Designing a small helical binder for NADH pyrophosphatase

This site on NADH pyrophosphatase poses a problem of mixed chemistry. It is built largely from loops and strands, where aliphatic and aromatic side chains lie among charged residues and exposed backbone groups. A binder has to cover the greasy parts while offering partners to the polar groups it takes away from water. All structures and outcomes here are predicted by a model, and none has been measured.

The target sequence is: MKKIDDLKAGVAVIILNKENQVLLQKRADVGLWGIPSGHVEIGETVSEAVIREVKEETNLDVRIEKLIGVYSDPDSQVFKYPNGKAVHFITTCFLAEITGGELTCNSDESLEIKFFDPDNLPADLLTMHPQWLEDALSKKETAFIR

The starting design, a 69-residue minibinder, is: SRPPDELTPEEEALAERIAWFVHEIARHAGETGESPWAYFRRVMKNGPHAGLSDAQLQRIFNRIWAAYQ

A model of the two together, with the target as the first chain:
Amino acid sequence: MKKIDDLKAGVAVIILNKENQVLLQKRADVGLWGIPSGHVEIGETVSEAVIREVKEETNLDVRIEKLIGVYSDPDSQVFKYPNGKAVHFITTCFLAEITGGELTCNSDESLEIKFFDPDNLPADLLTMHPQWLEDALSKKETAFIR
Amino acid sequence: SRPPDELTPEEEALAERIAWFVHEIARHAGETGESPWAYFRRVMKNGPHAGLSDAQLQRIFNRIWAAYQ
């Protein structure tokens, strides 16, 4: 059905504060909430990509605590663009601890950045990976493979 | 003067920027039964592009939705 032109690596990160609230960013492109995410750049480890993306988007310094899972299912991880290009992302999702920095909406990609109680998430939340937040909050010790 | 279905450069740029969103639109439609166009329009009117007309939104939606098919 769909040809896939490229395969890329991505990262996504769940950041919890001391009150166990999750950091979400309101995307400037569509105005929906989601977790910080981005591409792994050439020459970067996934850890470096997480630290860079979080610093760029939020001004926070973080340390990776745990691998939550790897998300590669073509049904949810293939993105098609108007130029005819289809890209399959393999996304690695991590739990990260804040080690410094001061939360700032530091990117033109975000309208707002805010911590939310997991029991009171915003209604306008992206569901592209419906299990990322659920996986992170499950307290399961082993990483999800999806 | 433009053909009714031709995107302006600004509409083209937005379509490219938000093309990924069709995957969320399709997921939402599958889960809820809301039409893809109805959901797209609702999100855009409630977000940073609320100033776009229905005609502009329809052209952008048609472009990104066609590429998704």
């Amino acid at each position: 059905m769909k040809k896939i032109d490229d395969l890329k690596a991505g990262v996504a990160v769940i950041i919890l504060n001391k009150e166990n609230q999750v950091l979400l960013q309101k995307r400037a492109d569509v105005g929906l909430w989601g977790i910080p995410s981005g591409h792994v750049e050439i020459g970067e480890t996934v850890s470096e990509a997480v630290i860079r993306e979080v610093k760029e988007e939020t001004n926070l310094d973080v340390r990776i605590e745990k691998l939550i899972g790897v998300y590669s299912d073509p049904d949810s991880q293939v993105f098609k663009y108007p130029n005819g290009k289809a890209v399959h992302f393999i996304t690695t999702c991590f739990l990260a601890e804040i080690t410094g920095g001061e939360l700032t909406c530091n990117s033109d990609e975000s309208l707002e950045i805010k911590f939310f109680d997991p029991d009171n998430l915003p209604a306008d939340l992206l569901t592209m990976h419906p299990q990322w937040l659920e996986d992170a909050l499950s307290k399961k010790e082993t990483a999800f493979i999806r | 003067s433009r053909p009714p279905d031709e995107l302006t450069p600004e509409e083209e740029a937005l379509a490219e920027r938000i093309a990924w969103f069709v995957h969320e639109i399709a997921r939402h439609a599958g889960e809820t039964g809301e039409s893809p166009w109805a959901y797209f329009r609702r999100v855009m009117k409630n977000g940073p592009h609320a100033g776009l007309s229905d005609a502009q939104l329809q052209r952008i939606f048609n472009r990104i939705w066609a590429a998704y098919q």

Binder helix 1 runs across the site. Its R17, I18, W20 and F21 gather around the target's D29 and V30, its H23 meets the strand from V78 to K80, and its E24 reaches the loop at L126 and T127. The binder's helices 2 and 3 and a connecting loop add contacts around this. Every change is in the binder, and each mutant is compared with the reference, the best design so far, which at first is the starting design.

E24I ranks worse. In the reference, the glutamate lies against the target's L126 and T127 and hydrogen bonds to T127, including its backbone. An isoleucine side chain cannot make such bonds, which probably explains why the model cannot place this mutant with confidence.

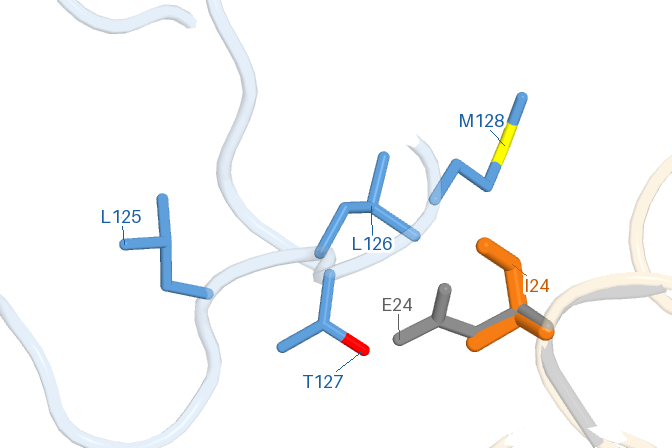
E24I laid onto the reference pose near target L125 to M128, with the old side chain gray, the new one orange and target residues blue. The close-ups each come from a single predicted structure, whose polar contacts are dashed; the text follows the consensus of the predictions, so the two can differ.

With R17A/E24V, the modelled interaction gets weaker. Alanine gives up the long side chain that rests on the target's D29, while valine, like isoleucine, offers T127 no polar partner. No reliable pose emerges, and either change could be responsible.

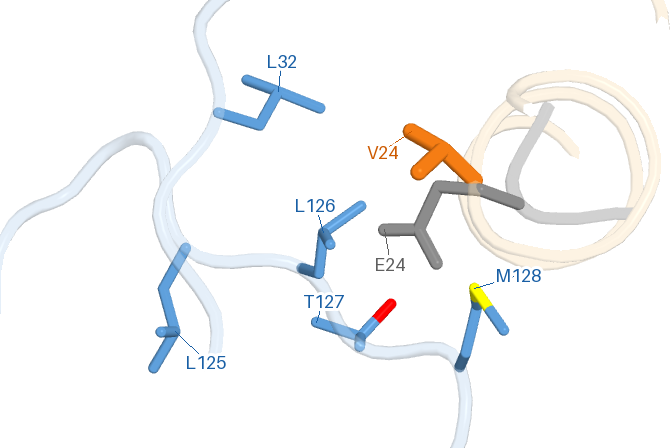
E24V laid onto the reference pose, with target L32 and L125 to M128.

R17K/I18R is a poorer predicted binder. Lysine keeps a positive charge for the target's D29, but arginine puts a charged group where isoleucine covers D29 and V30. Losing that nonpolar cover is a plausible cost, although the pose is uncertain and the lysine is not tested alone.

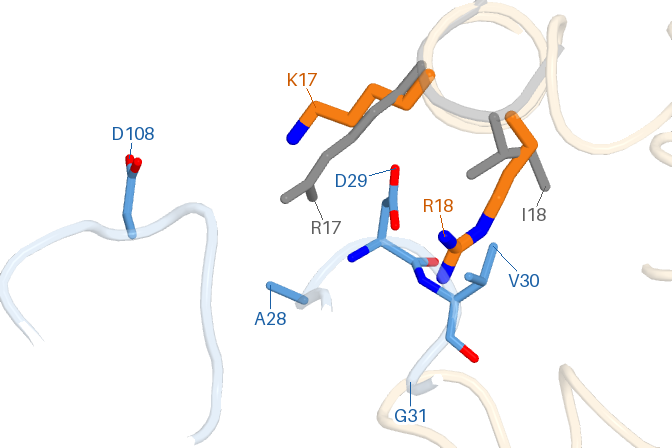
R17K and I18R laid onto the reference pose, near target A28 to G31 and D108.

E24Q/R63E also ranks below the reference, with no dependable pose. Glutamine has roughly the shape of glutamate but lacks its charge, which may weaken the hydrogen bonds to the target's T127. The helix 3 change reverses a charge beside the target's P82, so the cause remains open.

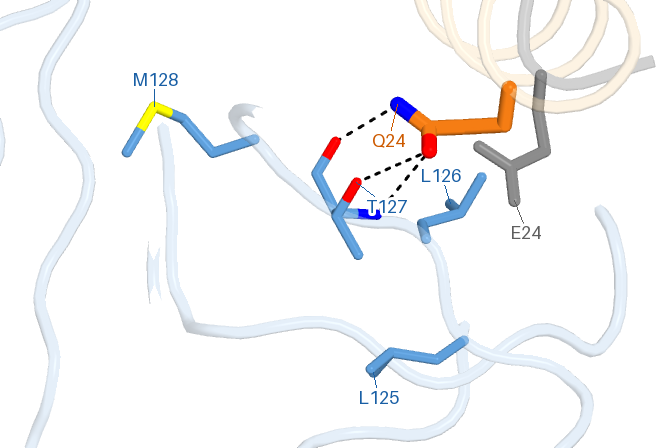
E24Q beside target L125, L126, T127 and M128.

R17E is less likely to bind, by the model, and its placement is uncertain. This single change puts a carboxylate where arginine lies against the target's D29. Repulsion between like charges is the natural inference.

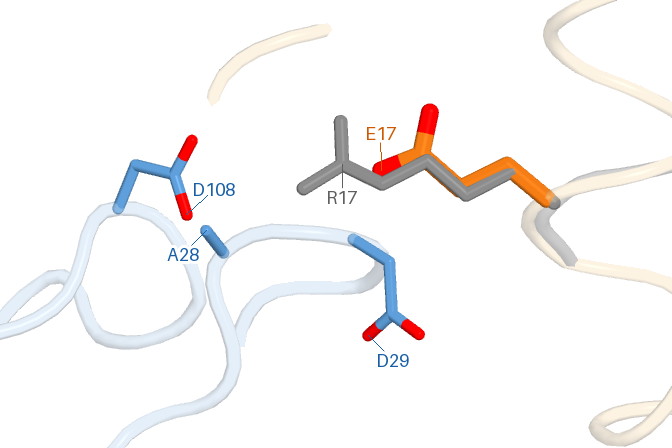
R17E laid onto the reference pose, with target A28, D29 and D108.

H23N/E24D ranks better and becomes the reference. Asparagine keeps histidine's contact with the target's F79 and its hydrogen bond to the K80 backbone, though not the one to V78. Aspartate stays against L126 and T127, adds M128, and bonds to the backbones of both T127 and M128. Elsewhere, binder H28 gains contact with T127, while binder A19 and R63 lose theirs with Y81 and P82.

Both new side chains are shorter yet still polar, and a short carboxylate may be well placed to accept hydrogen bonds from the loop's backbone NH groups. Since the changes arrive together, the credit belongs to the pair.

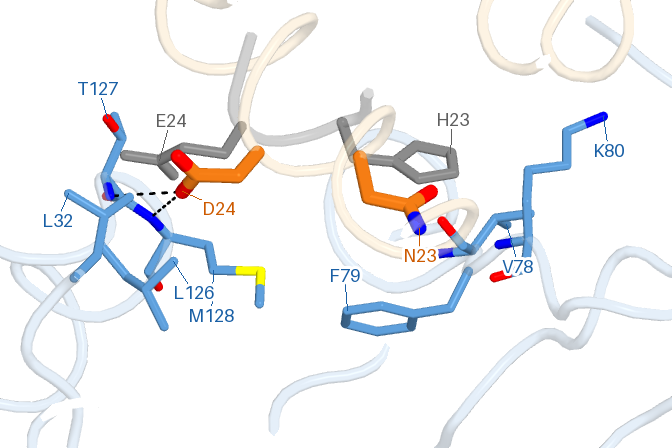
H23N and E24D among target L32, V78 to K80 and L126 to M128.

For H28R/Y68L, the modelled interaction is far weaker, and the model finds no convincing pose. In the reference, H28 hydrogen bonds to the target's T127, while Y68 in helix 3 leans on K80 and bonds to it through the backbone. Leucine retains that backbone, so losing one ring or both may be what matters.

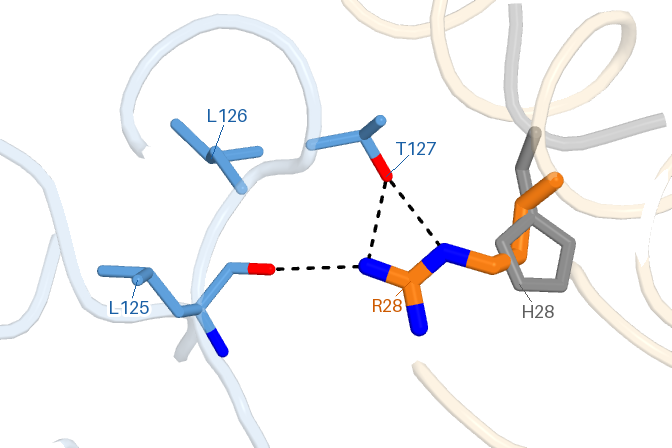
H28R next to target L125, L126 and T127.

R27K/P48L ranks much worse, again without a trustworthy pose. The binder's R27, on helix 1, touches the target's S76, T127 and M128 and hydrogen bonds to the S76 backbone. Binder P48 sits in a loop against the target's V30. Lysine has fewer hydrogen bond donors than arginine, and leucine lacks proline's rigidity, so either could unsettle the fit.

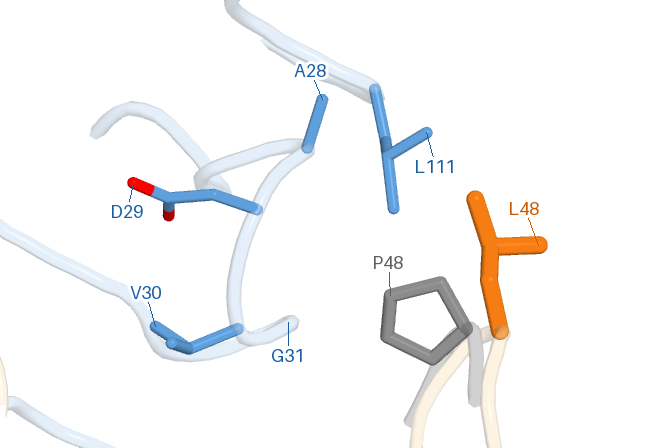
P48L laid onto the reference pose, with target A28 to G31 and L111.

W20P/V43A is a far poorer predicted binder and cannot be placed reliably. The tryptophan spans the target's R27, D29, V30, L126 and M128 and hydrogen bonds to D29. Proline removes that broad ring and probably distorts helix 1. Alanine also trims the helix 2 side chain that meets the target's L32.

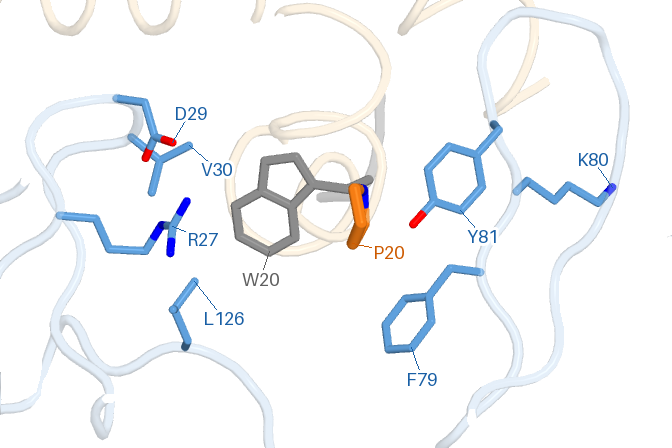
W20P with target R27, D29, V30, F79 to Y81 and L126.

N23F/D24L is much less likely to bind, by the model. Neither new side chain can replace the hydrogen bonds to the target backbone at K80, T127 and M128. There is no firm pose to inspect, but the result fits the idea that this stretch needs polar partners despite its greasy neighbours.

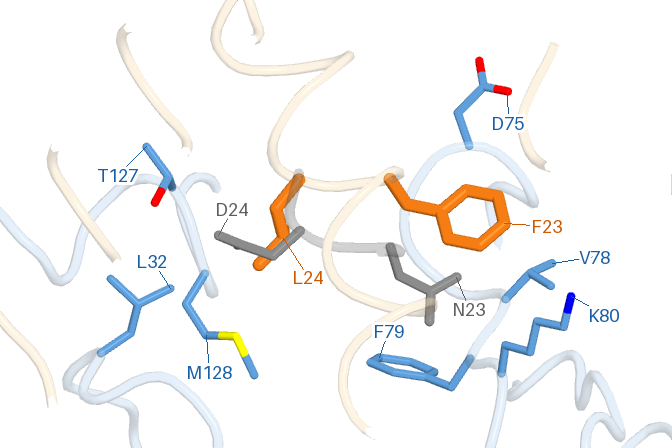
N23F and D24L with target L32, D75, V78 to K80, T127 and M128.

E31D/V43P ranks worse. Binder position 31, on helix 1, only grazes the target's T127 with either acid, and proline keeps valine's contact with the target's L32. These contacts do not explain the drop, though proline may strain helix 2.

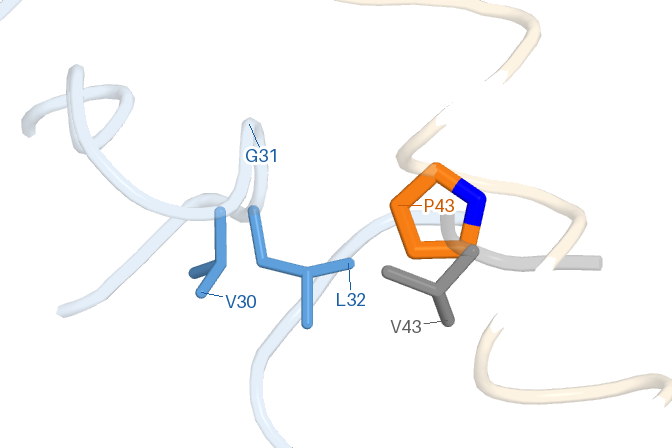
V43P beside target V30, G31 and L32.

R27L/H28E weakens the modelled interaction. Glutamate preserves histidine's contact and hydrogen bond with the target's T127. Leucine also touches T127, but loses arginine's contacts with S76 and M128, including the backbone bond. The visible losses point to binder position 27, although neither change is isolated.

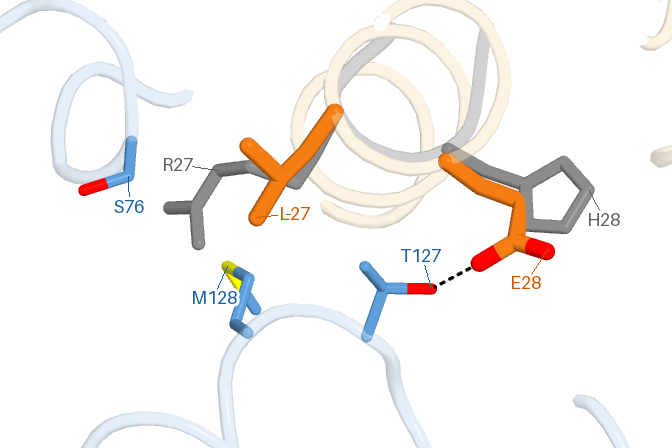
R27L and H28E with target S76, T127 and M128.

W20K makes a poorer predicted binder. Lysine leaves the tryptophan's place among the target's R27, D29, V30, L126 and M128 and lies against F79 and Y81 instead. The pose shifts: binder E16 reaches Y81 and P82, and binder F21 moves from L32 to the target's R27, while binder R17 and N23 lose D29 and F79. This single change suggests that the indole ring holds helix 1 in position.

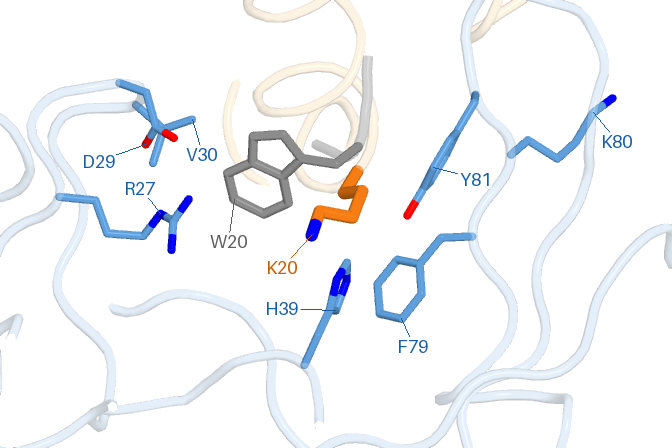
W20K with target R27, D29, V30, H39 and F79 to Y81.

R63A is more likely to bind, by the model, and is carried forward. In the reference this helix 3 arginine has no steady contact, and alanine only brushes the target's P82. Meanwhile binder E16 settles against P82 and hydrogen bonds to N83, including its backbone. Binder N23 trades its bond to the K80 backbone for bonds to those of S76 and V78, and binder H28 and Y68 lose their packing against T127 and K80. The benefit seems indirect: removing a bulky, charged side chain may let the binder sit differently against the P82 loop.

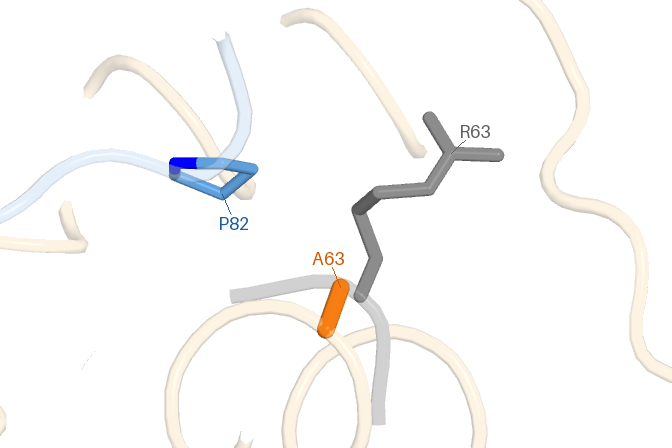
R63A beside target P82.

I18F/N23L ranks far below the new reference. Phenylalanine still covers the target's D29 and V30, though binder R17 loses contact with D29. Leucine touches S76, F79 and M128 but cannot make asparagine's hydrogen bonds to the S76 and V78 backbone. Burying those groups without a partner could be costly, and the larger ring at position 18 may contribute.

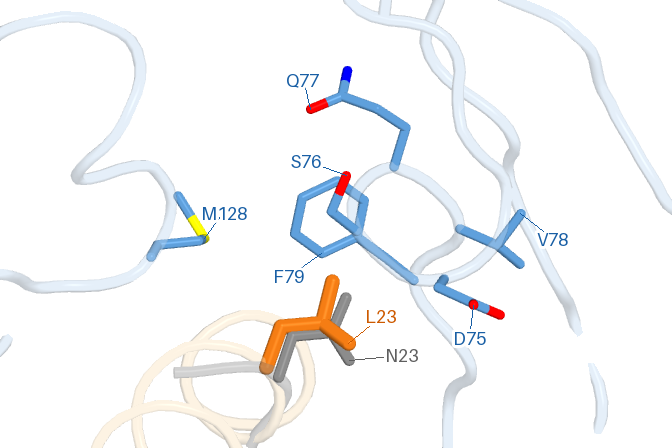
N23L with target D75 to F79 and M128.

With R17D, the modelled interaction gets much weaker and the pose becomes uncertain. As with glutamate, an acid replaces the arginine beside the target's D29, which supports the inference of charge repulsion. Aspartate is also a poor helix former.

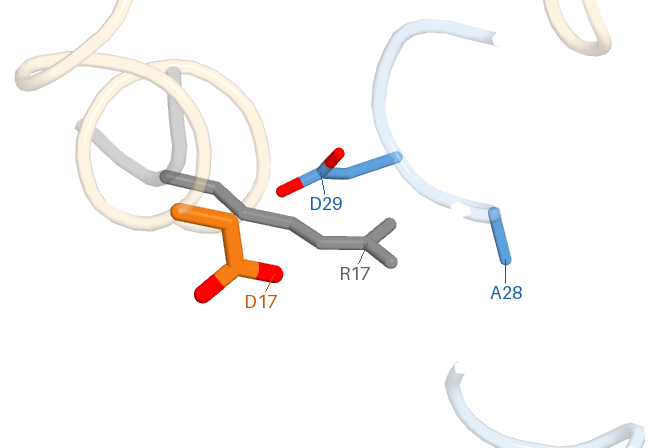
R17D next to target A28 and D29.

E16M/V22A, both in helix 1, is a better predicted binder and takes over as the reference. Methionine gives up glutamate's hydrogen bonds to the target's N83, but stays against P82 and N83 and adds Y81. A flexible, nonpolar chain plausibly suits the tyrosine and proline rings. Binder A63 now rests on P82, while binder M44 loses V30. Position 22 has no steady target contact before or after, but alanine could help the helix or the fold, so methionine cannot take sole credit.

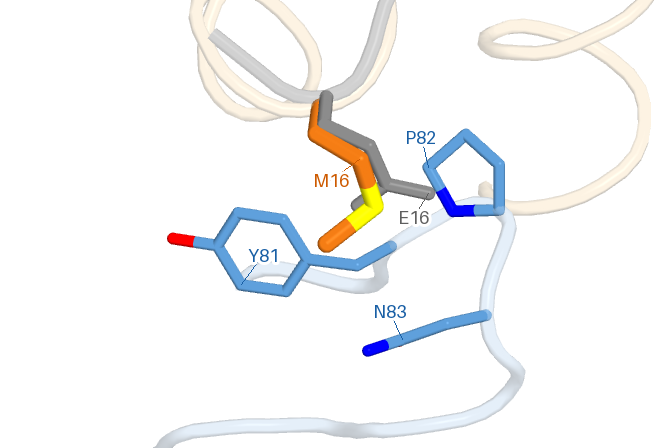
E16M with target Y81, P82 and N83.

M16L/D24E ranks far worse, with no pose the model trusts. Branched leucine may fit the target's Y81 and P82 less well than methionine. Glutamate keeps the charge but adds a carbon, which may push the carboxylate out of line with the T127 and M128 backbone. Glutamate does bond to T127 in the starting design, so any such penalty may depend on its surroundings.

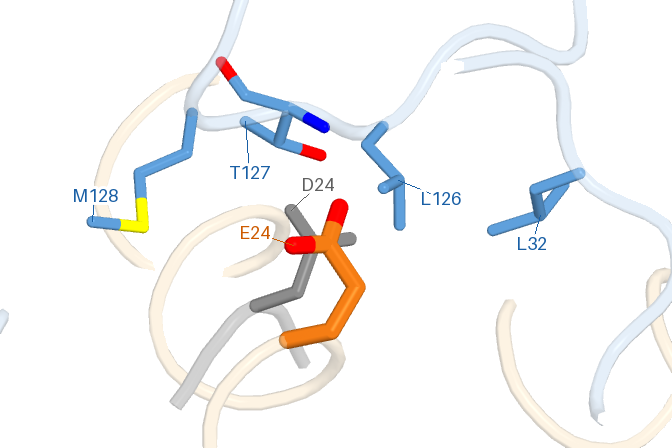
D24E laid onto the reference pose, with target L32 and L126 to M128.

The best design overall carries E16M/V22A/H23N/E24D/R63A. It ranks far better than the start, and its interface is predicted with confidence.

Its sequence is: SRPPDELTPEEEALAMRIAWFANDIARHAGETGESPWAYFRRVMKNGPHAGLSDAQLQRIFNAIWAAYQ

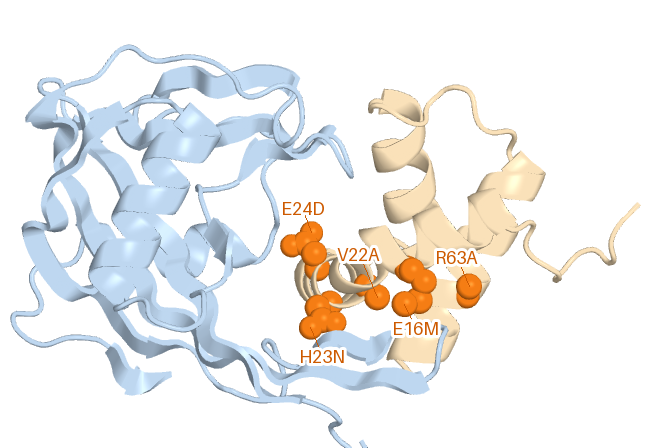
The whole final complex, with the target pale blue, the binder pale orange and side chains that differ from the start shown as orange spheres.

The predictions favor an interface carried by binder helix 1. Tryptophan at position 20 spans the target's R27, D29, V30, F79 and L126, flanked by nonpolar I18 and F21 over V30. Arginine at 17 suits the target's D29. Short polar side chains are favored at 23 and 24, with asparagine bonding to the S76 and V78 backbone and aspartate to that of T127 and M128. The target's Y81 and P82 appear to suit methionine at binder position 16 and a small residue at 63. The binder's R27, V43 and P48 complete the rim, though they are only changed in pairs.

The predictions disfavor acids at 17 and the loss of tryptophan at 20. Mutants with nonpolar side chains at 23 or 24, or with proline inserted into a helix, also consistently rank worse, though mostly alongside a second change. Keeping the same contacts or the same charge does not guarantee an equally good predicted binder, so side-chain length and hydrogen bond geometry deserve as much attention as surface covered.